# Binding a strand edge and its flanking helices on IstB

The site on IstB, an IS21-like element helper ATPase from Burkholderiales, poses a mixed chemical problem. It has a β-strand whose backbone wants hydrogen-bond partners, helices bearing hydrophobic side chains, and a polar, partly charged rim. A binder has to satisfy the first and cover the second without stranding the charges of the third.

Target sequence: MSNDIAAQLKGLKLHGMASTWPELLAQSRHTEFDPERFMKQLLMAETAERQVRSIAYQMTAARFPAHRDLKGFDFAQAHVDEALVRELSDLSFLASAHNVVFIGGPGTGKTHLASAIGIEAVQRHGKRVRYFSTVELTNALEQEKSIGKQGQIAHKLMYVDLVILDELGYLPFSQTGGALLFHLLSKLYEHTSVVIAYFGERDRRFRERDRFGWLGRCAVSIVDFLVSSGRVRAPGHWVWGMSF

Starting binder, 63 residues: MIDFLRSVLNNPERDTVDTYRDGDLTVRARLRRKDDGTPTLTLRVKERRFRFIFVPMTDPDDN

Structure prediction before any mutation:
Amino acid sequence: MSNDIAAQLKGLKLHGMASTWPELLAQSRHTEFDPERFMKQLLMAETAERQVRSIAYQMTAARFPAHRDLKGFDFAQAHVDEALVRELSDLSFLASAHNVVFIGGPGTGKTHLASAIGIEAVQRHGKRVRYFSTVELTNALEQEKSIGKQGQIAHKLMYVDLVILDELGYLPFSQTGGALLFHLLSKLYEHTSVVIAYFGERDRRFRERDRFGWLGRCAVSIVDFLVSSGRVRAPGHWVWGMSF
Amino acid sequence: MIDFLRSVLNNPERDTVDTYRDGDLTVRARLRRKDDGTPTLTLRVKERRFRFIFVPMTDPDDN
Repeated sequence: MSNDIAAQLKGLKLHGMASTWPELLAQSRHTEFDPERFMKQLLMAETAERQVRSIAYQMTAARFPAHRDLKGFDFAQAHVDEALVRELSDLSFLASAHNVVFIGGPGTGKTHLASAIGIEAVQRHGKRVRYFSTVELTNALEQEKSIGKQGQIAHKLMYVDLVILDELGYLPFSQTGGALLFHLLSKLYEHTSVVIAYFGERDRRFRERDRFGWLGRCAVSIVDFLVSSGRVRAPGHWVWGMSF
Repeated sequence: MIDFLRSVLNNPERDTVDTYRDGDLTVRARLRRKDDGTPTLTLRVKERRFRFIFVPMTDPDDN
């Protein structure tokens, strides 16, 4: 009877219940039996087991470049708003499908923070996350277009909670690649949040009078990319409002 | 747009909101500053309904 139940639970793929069943059954013989409590304990064990398996799957599917979580980030050496990063790590921005852009030069910790937010989303919030470098994603989009399967990547990513796009603005990409990436991001709007690690830094060869003018130039470049239907422009030569 | 964002980023106040309009393009910018002057810039592009939070990360040797 009781060994038959564990085998039946495994056969139904209720592995959390099956693994907990012998202990709960033994405990019920030494205490007053409460069938509602007993059933709740089985359901909790199954729910927890399924959550563990789902998190493990989503961590593998995300393809983070390294396990660089938030605990491993040194805020004391970083020049970033720690309170803001910790607020973003609560993932409330996912509910509204808002986007986040980390902007800075190489070695400022952009990839680490973007990955840390993604790892937090999977491990603590059970979210579906996918990580791409810009080159990797652009190449995949060009490949699917060349074989007549446009839109498949966009369709898959619309059912994900968060996409991390790393190394944006680090290397130029083709006009076709830029247009495809813009189209993808436009389709993700209101469905999937995007965290972007964007290369942008102060040009130290020229003494700028405002300390954060580079942030404005980077923000203009990103808005131009998103608003102008994916047009790729040379740095500093695109004029707002003009058509190609 | 460049002049608009430059004006917003040069505002010394701790919390600044301003709107840029050019035809049917609308961009609402919000700037919040830390005590050290570090900004967080949030843009909402109304025609596309994009909302972006821009988080600067500076080089320790920057400046």

No experiment backs these structures or outcomes; all are predictions.

The starting minibinder has one helix and four strands. Its strand 4 pairs with the target backbone at N99, V101 and I103, while its helix lies against the target helix that carries L215, A219 and V220. Each mutant is built on and compared with the template, meaning the best design so far. All mutations are in the binder.

## Strand 3 and the binder's helix

E47→F is expected to enhance affinity greatly, and this mutant becomes the template. The glutamate at this strand 3 position has no stable target contact, whereas the phenylalanine rests against target R231 and V232. The pose also shifts: binder R32 gains a salt bridge to target D81, and the binder's helix lets go of target V220. The benefit may come from the added nonpolar surface, the repositioning or both.

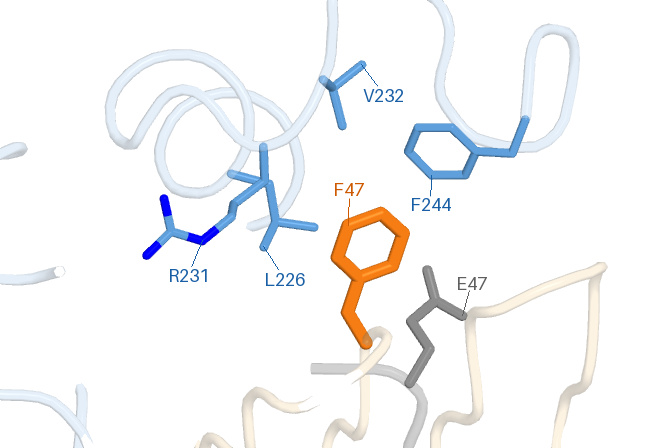
E47→F near target L226, R231 and V232, with the old binder overlaid on the new pose, the old side chain gray, the new one orange and target residues blue. Only one of the repeated predictions is pictured each time, with dashes for its possible hydrogen bonds; some don't hold up in repeat predictions, and the text doesn't count them.

With I2→R, the modelled interface is essentially unchanged, so the template stays. This helix isoleucine only grazes target L215 and A219, and the arginine finds no lasting partner, which suggests there is little to lose here.

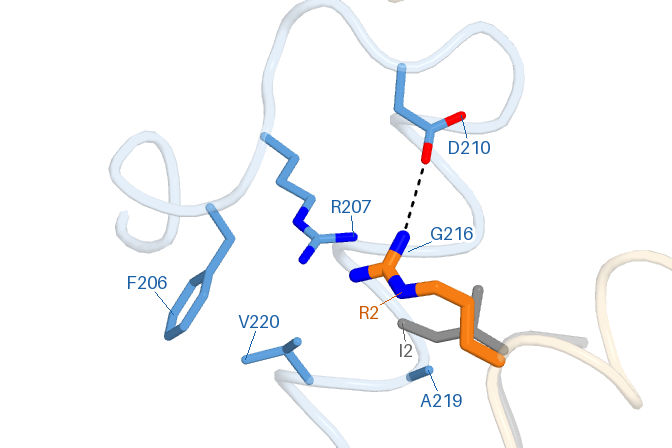
I2→R with target D210, G216, A219 and V220.

The mutant combining L5→F, Y20→Q, D22→N and P39→G underperforms in silico and is set aside. Binder L5 lies against target L215, but F5 makes no stable contact, and the pose shifts. Position 39 trades a glancing contact with target W214 for one with H79, while positions 20 and 22 remain off the interface. Lost helix packing or a looser backbone at the glycine could be responsible, but the mutations cannot be separated.

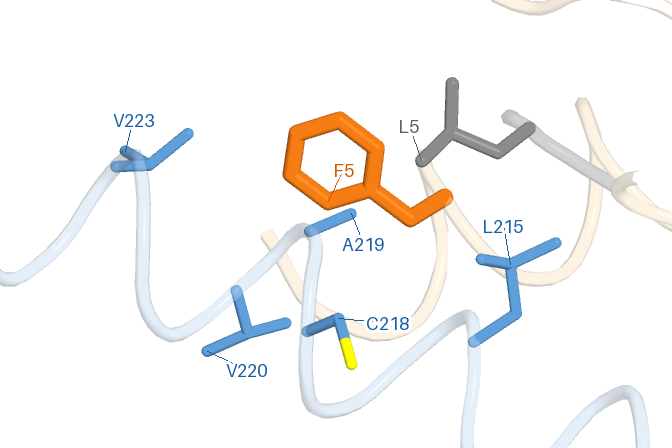
L5→F with target L215, A219, V220 and V223.

L43→A leaves predicted affinity about where it was and is not kept. Leucine and alanine alike only brush target I222, so the longer side chain seems to add little in this pose.

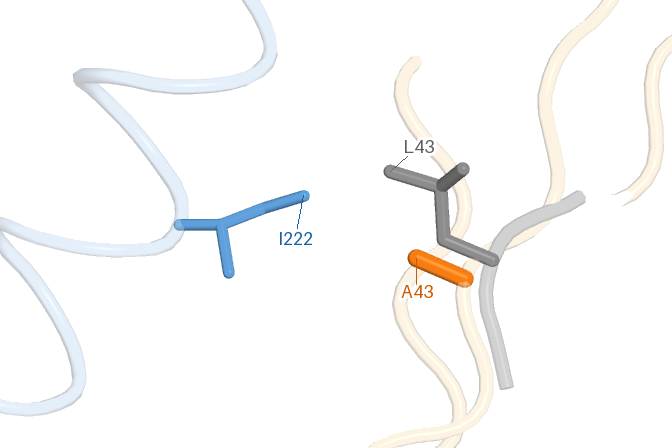
L43→A beside target I222.

T38→A also performs on a par with the template, which is retained. The threonine's contact with target H79 disappears, as does binder F47's with target R231. Neither appears essential.

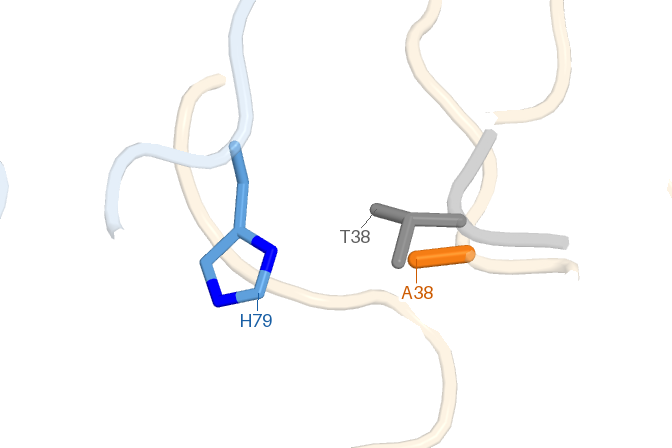
T38→A beside target H79.

## The ends of strand 4 and the polar rim

The F50→R mutant outperforms in silico and takes over as the template. At the start of strand 4, the phenylalanine touches target Y189 and R231; the arginine keeps only Y189. Nearby, binder R51 gains a backbone hydrogen bond to target N99, F52 picks up target V101, and V45 meets target L226. Arginine can lay its aliphatic stem on a tyrosine while keeping its charge solvated, which may suit this rim and let the strand settle.

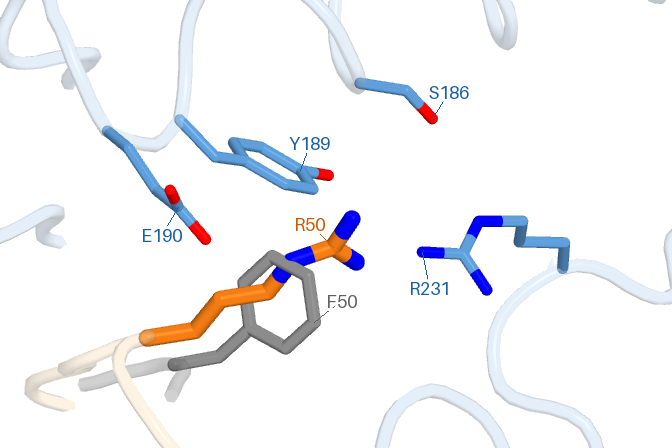
F50→R with target S186, Y189, E190 and R231.

R14→P makes no appreciable difference in silico and is not adopted. Neither residue engages the target from this loop, which apparently tolerates proline's rigidity.

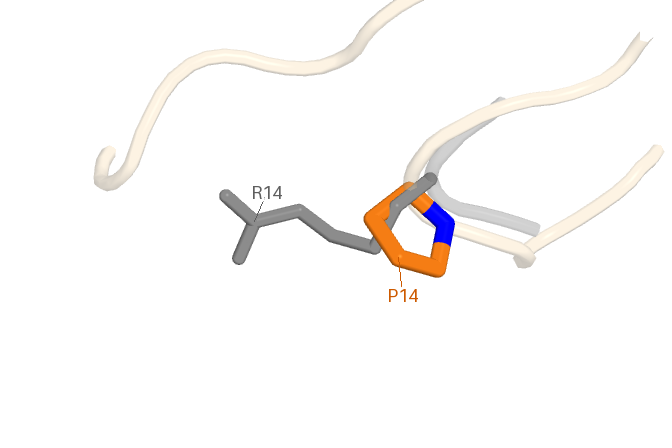
R14→P, with no target residue close enough to be drawn.

Predicted affinity holds steady with R32→K, and the template keeps its arginine. Both side chains lie against target D81 and form a salt bridge with it, so either positive group seems to serve.

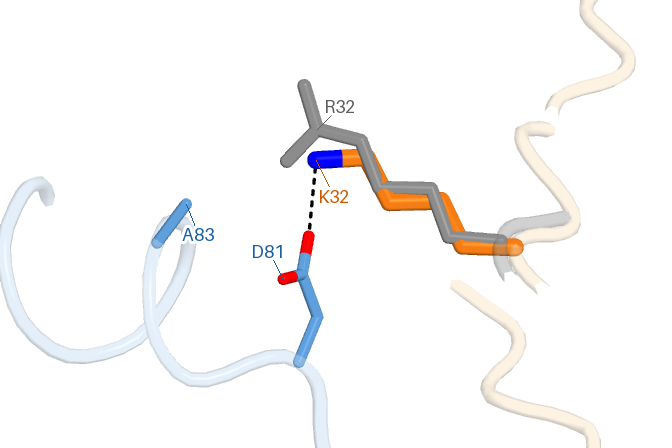
R32→K with target D81 and A83.

For P56→F, the modelled interface neither improves nor deteriorates, and the template stands. The proline near the end of strand 4 contacts target W214 and C218, whereas the phenylalanine reaches I103, L215 and A219. Meanwhile binder F52 loses target V101, and binder V45 moves from target L226 to V223. The ring fits this hydrophobic patch, but its gains may be offset by those adjustments.

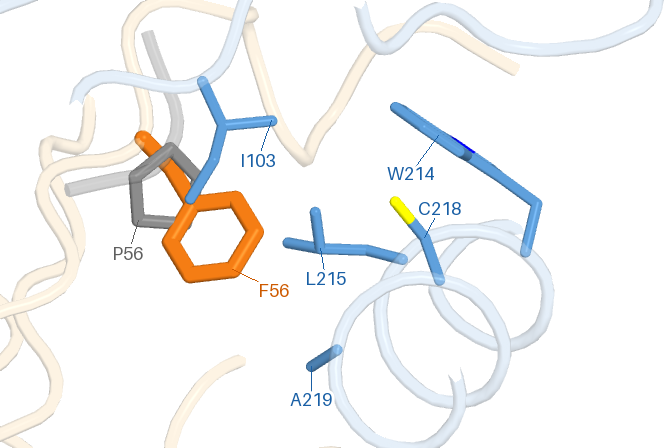
P56→F with target I103, W214, L215, C218 and A219.

R33→E is expected to reduce affinity and is dropped. Binder R33 sits near target R211, so reversing its charge might look attractive, yet the glutamate forms no stable contact. Binder F52 also loses target V101 and L226. The local contacts do not explain the decline.

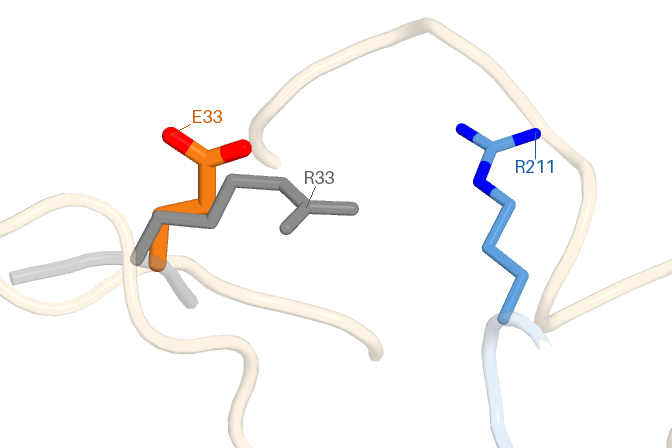
R33→E near target R211.

## The hydrophobic seam along strands 3 and 4

With V45→R, the modelled interface deteriorates sharply, and the template is unchanged. The valine on strand 3 nestles against target L226. The arginine only skims target S229, and the binder takes up a different pose, probably because a long, charged side chain cannot occupy the valine's nonpolar space.

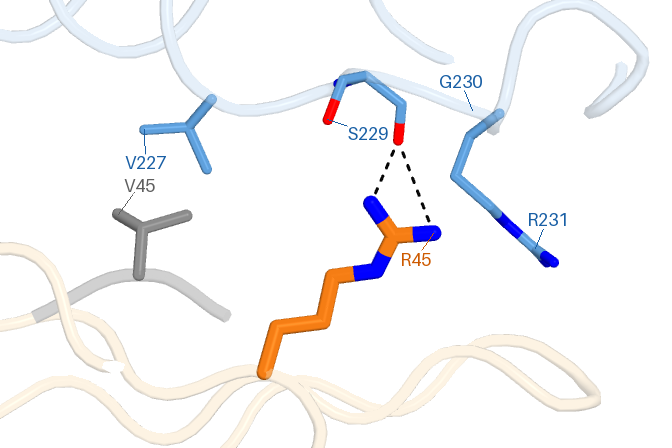
V45→R near target V227, S229 and R231, with the old binder overlaid on the new pose.

F54→L underperforms in silico and is not carried forward. The strand 4 phenylalanine spans target V101, I103, I222 and L226, bridging strand and helix. Leucine keeps V101 and I222 but misses I103 and L226, and binder R51 loses a backbone hydrogen bond to target N99. With nothing else changed, the smaller side chain likely leaves this groove underfilled.

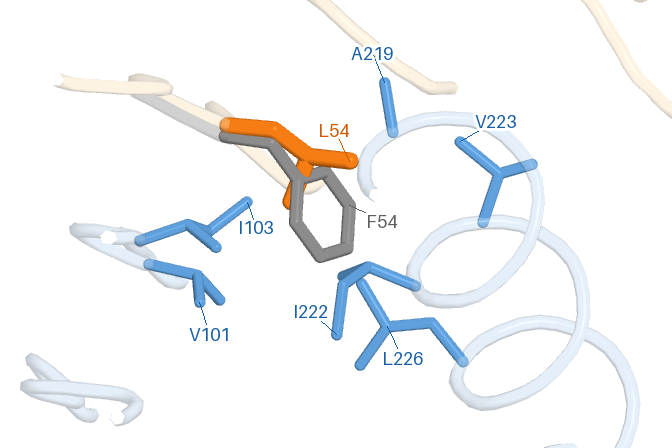
F54→L with target V101, I103, I222 and L226.

A large drop in affinity is predicted for V45→F, so the valine stays. The ring contacts target I222 in place of L226, the pose shifts, and binder F52 comes away from target Y189 and L226. Since arginine and phenylalanine both displace the binder, size looks like the shared problem, and hydrophobicity alone is not enough.

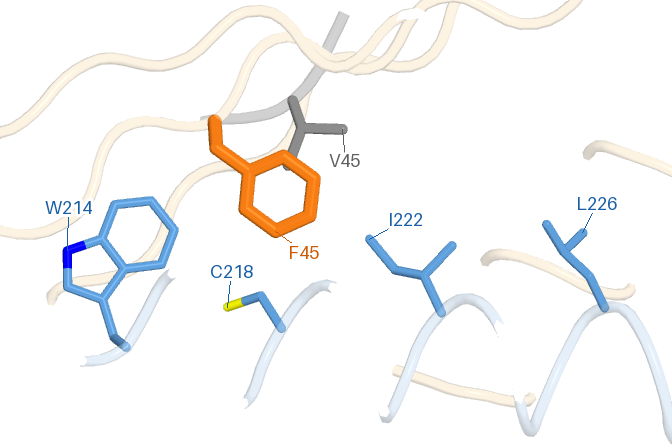
V45→F with target W214, C218, I222 and L226.

The I53→A mutant underperforms by a wide margin in silico and is discarded. Alanine preserves the backbone hydrogen bonds to target N99 and V101 but gives up the isoleucine's packing against V100. The pose shifts, and binder V45 and F52 both lose target L226. Backbone pairing seems to need the support of this β-branched side chain, which also favors strand geometry more than alanine does.

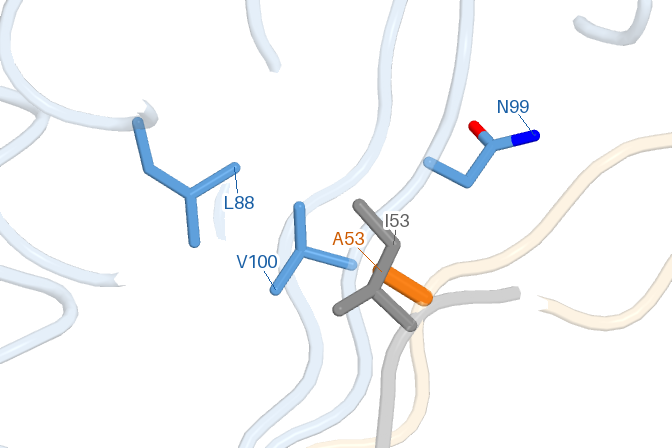
I53→A with target L88, N99 and V100.

When V45→Y, F52→V, F54→A and V55→Y are combined, the modelled interface deteriorates severely, and the template remains. No reliable pose emerges, so new contacts cannot be read. In the template, binder F52 and F54 cover target V101 and L226, V45 touches L226, and V55 lies on target L84 and F102. Shrinking the aromatics while enlarging the valines plausibly spoils the fit, though no one mutation can be blamed.

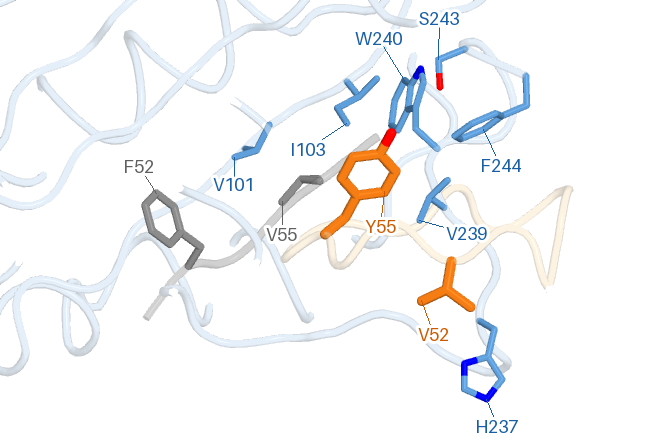
V55→Y and F52→V with target V101, I103, W240 and F244.

## Around the target's L215 helix

L9→W is expected to leave affinity much the same and is not taken up. The helix leucine contacts target F212 and L215, with a backbone hydrogen bond to R211. Tryptophan keeps L215 and exchanges the others for W214, apparently an even trade.

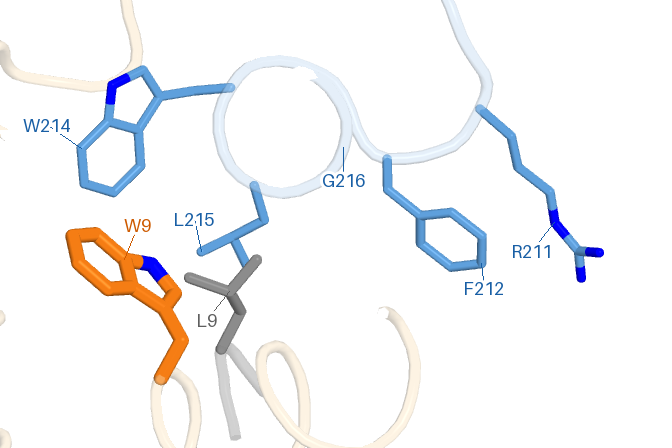
L9→W with target R211, F212, W214 and L215.

Together, I2→R, T40→L, F54→V and P56→F are expected to enhance affinity, and this mutant becomes the template. Binder position 2 gives up target V220, while L40 keeps the threonine's contacts with target H79 and V80 but not D81. Binder V54 retains target V101 and I222, and F56 covers I103, L215, C218 and A219.

Earlier, I2→R and P56→F were each neutral alone, and shrinking F54 to leucine was unfavorable. One reading is that F56 now supplies the I103 packing that a smaller residue 54 surrenders, while V54 leaves room for the ring. No mutant isolates that pairing or T40→L, so the credit belongs to the set.

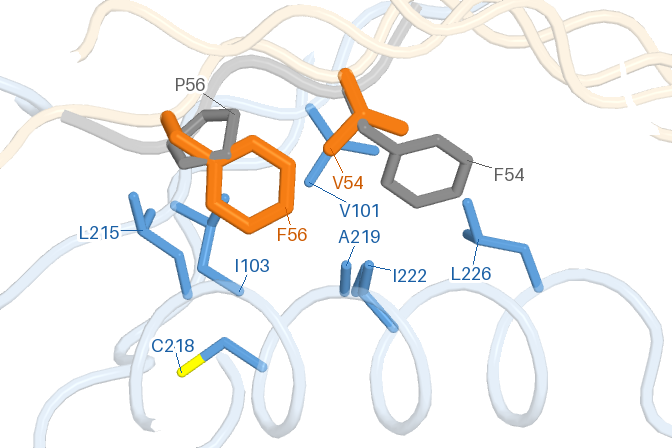
P56→F and F54→V with target V101, I103, L215, A219 and I222.

The combination of L5→R, L41→F, F52→M and V54→I underperforms heavily in silico and is not kept. Binder position 5 leaves target A219 for F212, and F41 presses on target L215, which the leucine only grazed. Binder M52 loses target Y189 but adds V101 and V223, and I54 moves from target V101 and I222 to I103 and A219. The pose shifts, and binder M1 and L25 lose target V223. A charge beside the hydrophobic helix or crowding from the larger residues could be the cause.

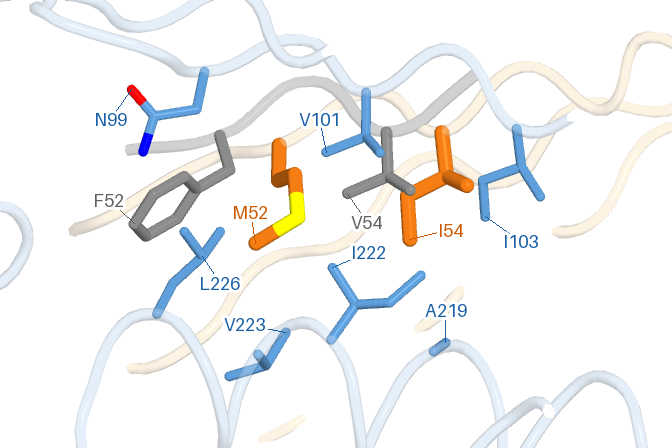
F52→M and V54→I with target N99, V101, I103, A219 and V223.

## What the site asks of a binder

The best design overall carries I2→R, T40→L, E47→F, F50→R, F54→V and P56→F. It far outperforms the start in silico, and its interface is predicted with confidence.

Final sequence: MRDFLRSVLNNPERDTVDTYRDGDLTVRARLRRKDDGTPLLTLRVKFRRRRFIVVFMTDPDDN

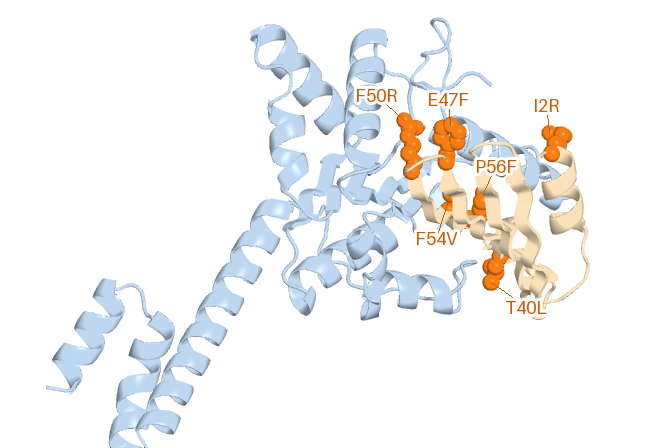
The whole final complex, with the target pale blue, the binder pale orange and side chains that differ from the start as orange spheres.

The predictions favor a binder strand that pairs with target N99, V101 and I103 through the backbone of residues 51, 53, 55 and 57, backed by hydrophobic side chains. Position 53 needs more than alanine, and isoleucine serves. Binder F52 against target Y189 and L226, V55 against F102, and M57 among V80, F102 and L113 complete the seam, though none is tested alone. Positions 54 and 56 are best treated as a pair, with an aromatic ring at one of them to reach target I103.

At the edges, the models prefer phenylalanine to glutamate at binder position 47, which ends up against target V227. They prefer arginine at 50, which in the final complex lies on target Y189 and hydrogen-bonds to the backbone of L226 and S228. Either arginine or lysine at 32 pairs with target D81. Binder positions 2, 9, 14, 38 and 43 tolerate the substitutions tried.

The predictions argue against a large residue at binder position 45, trimming 53, shrinking 54 on its own, and reversing the charge at 33. Replacing binder L5 also calls for caution, although it is only changed alongside other mutations.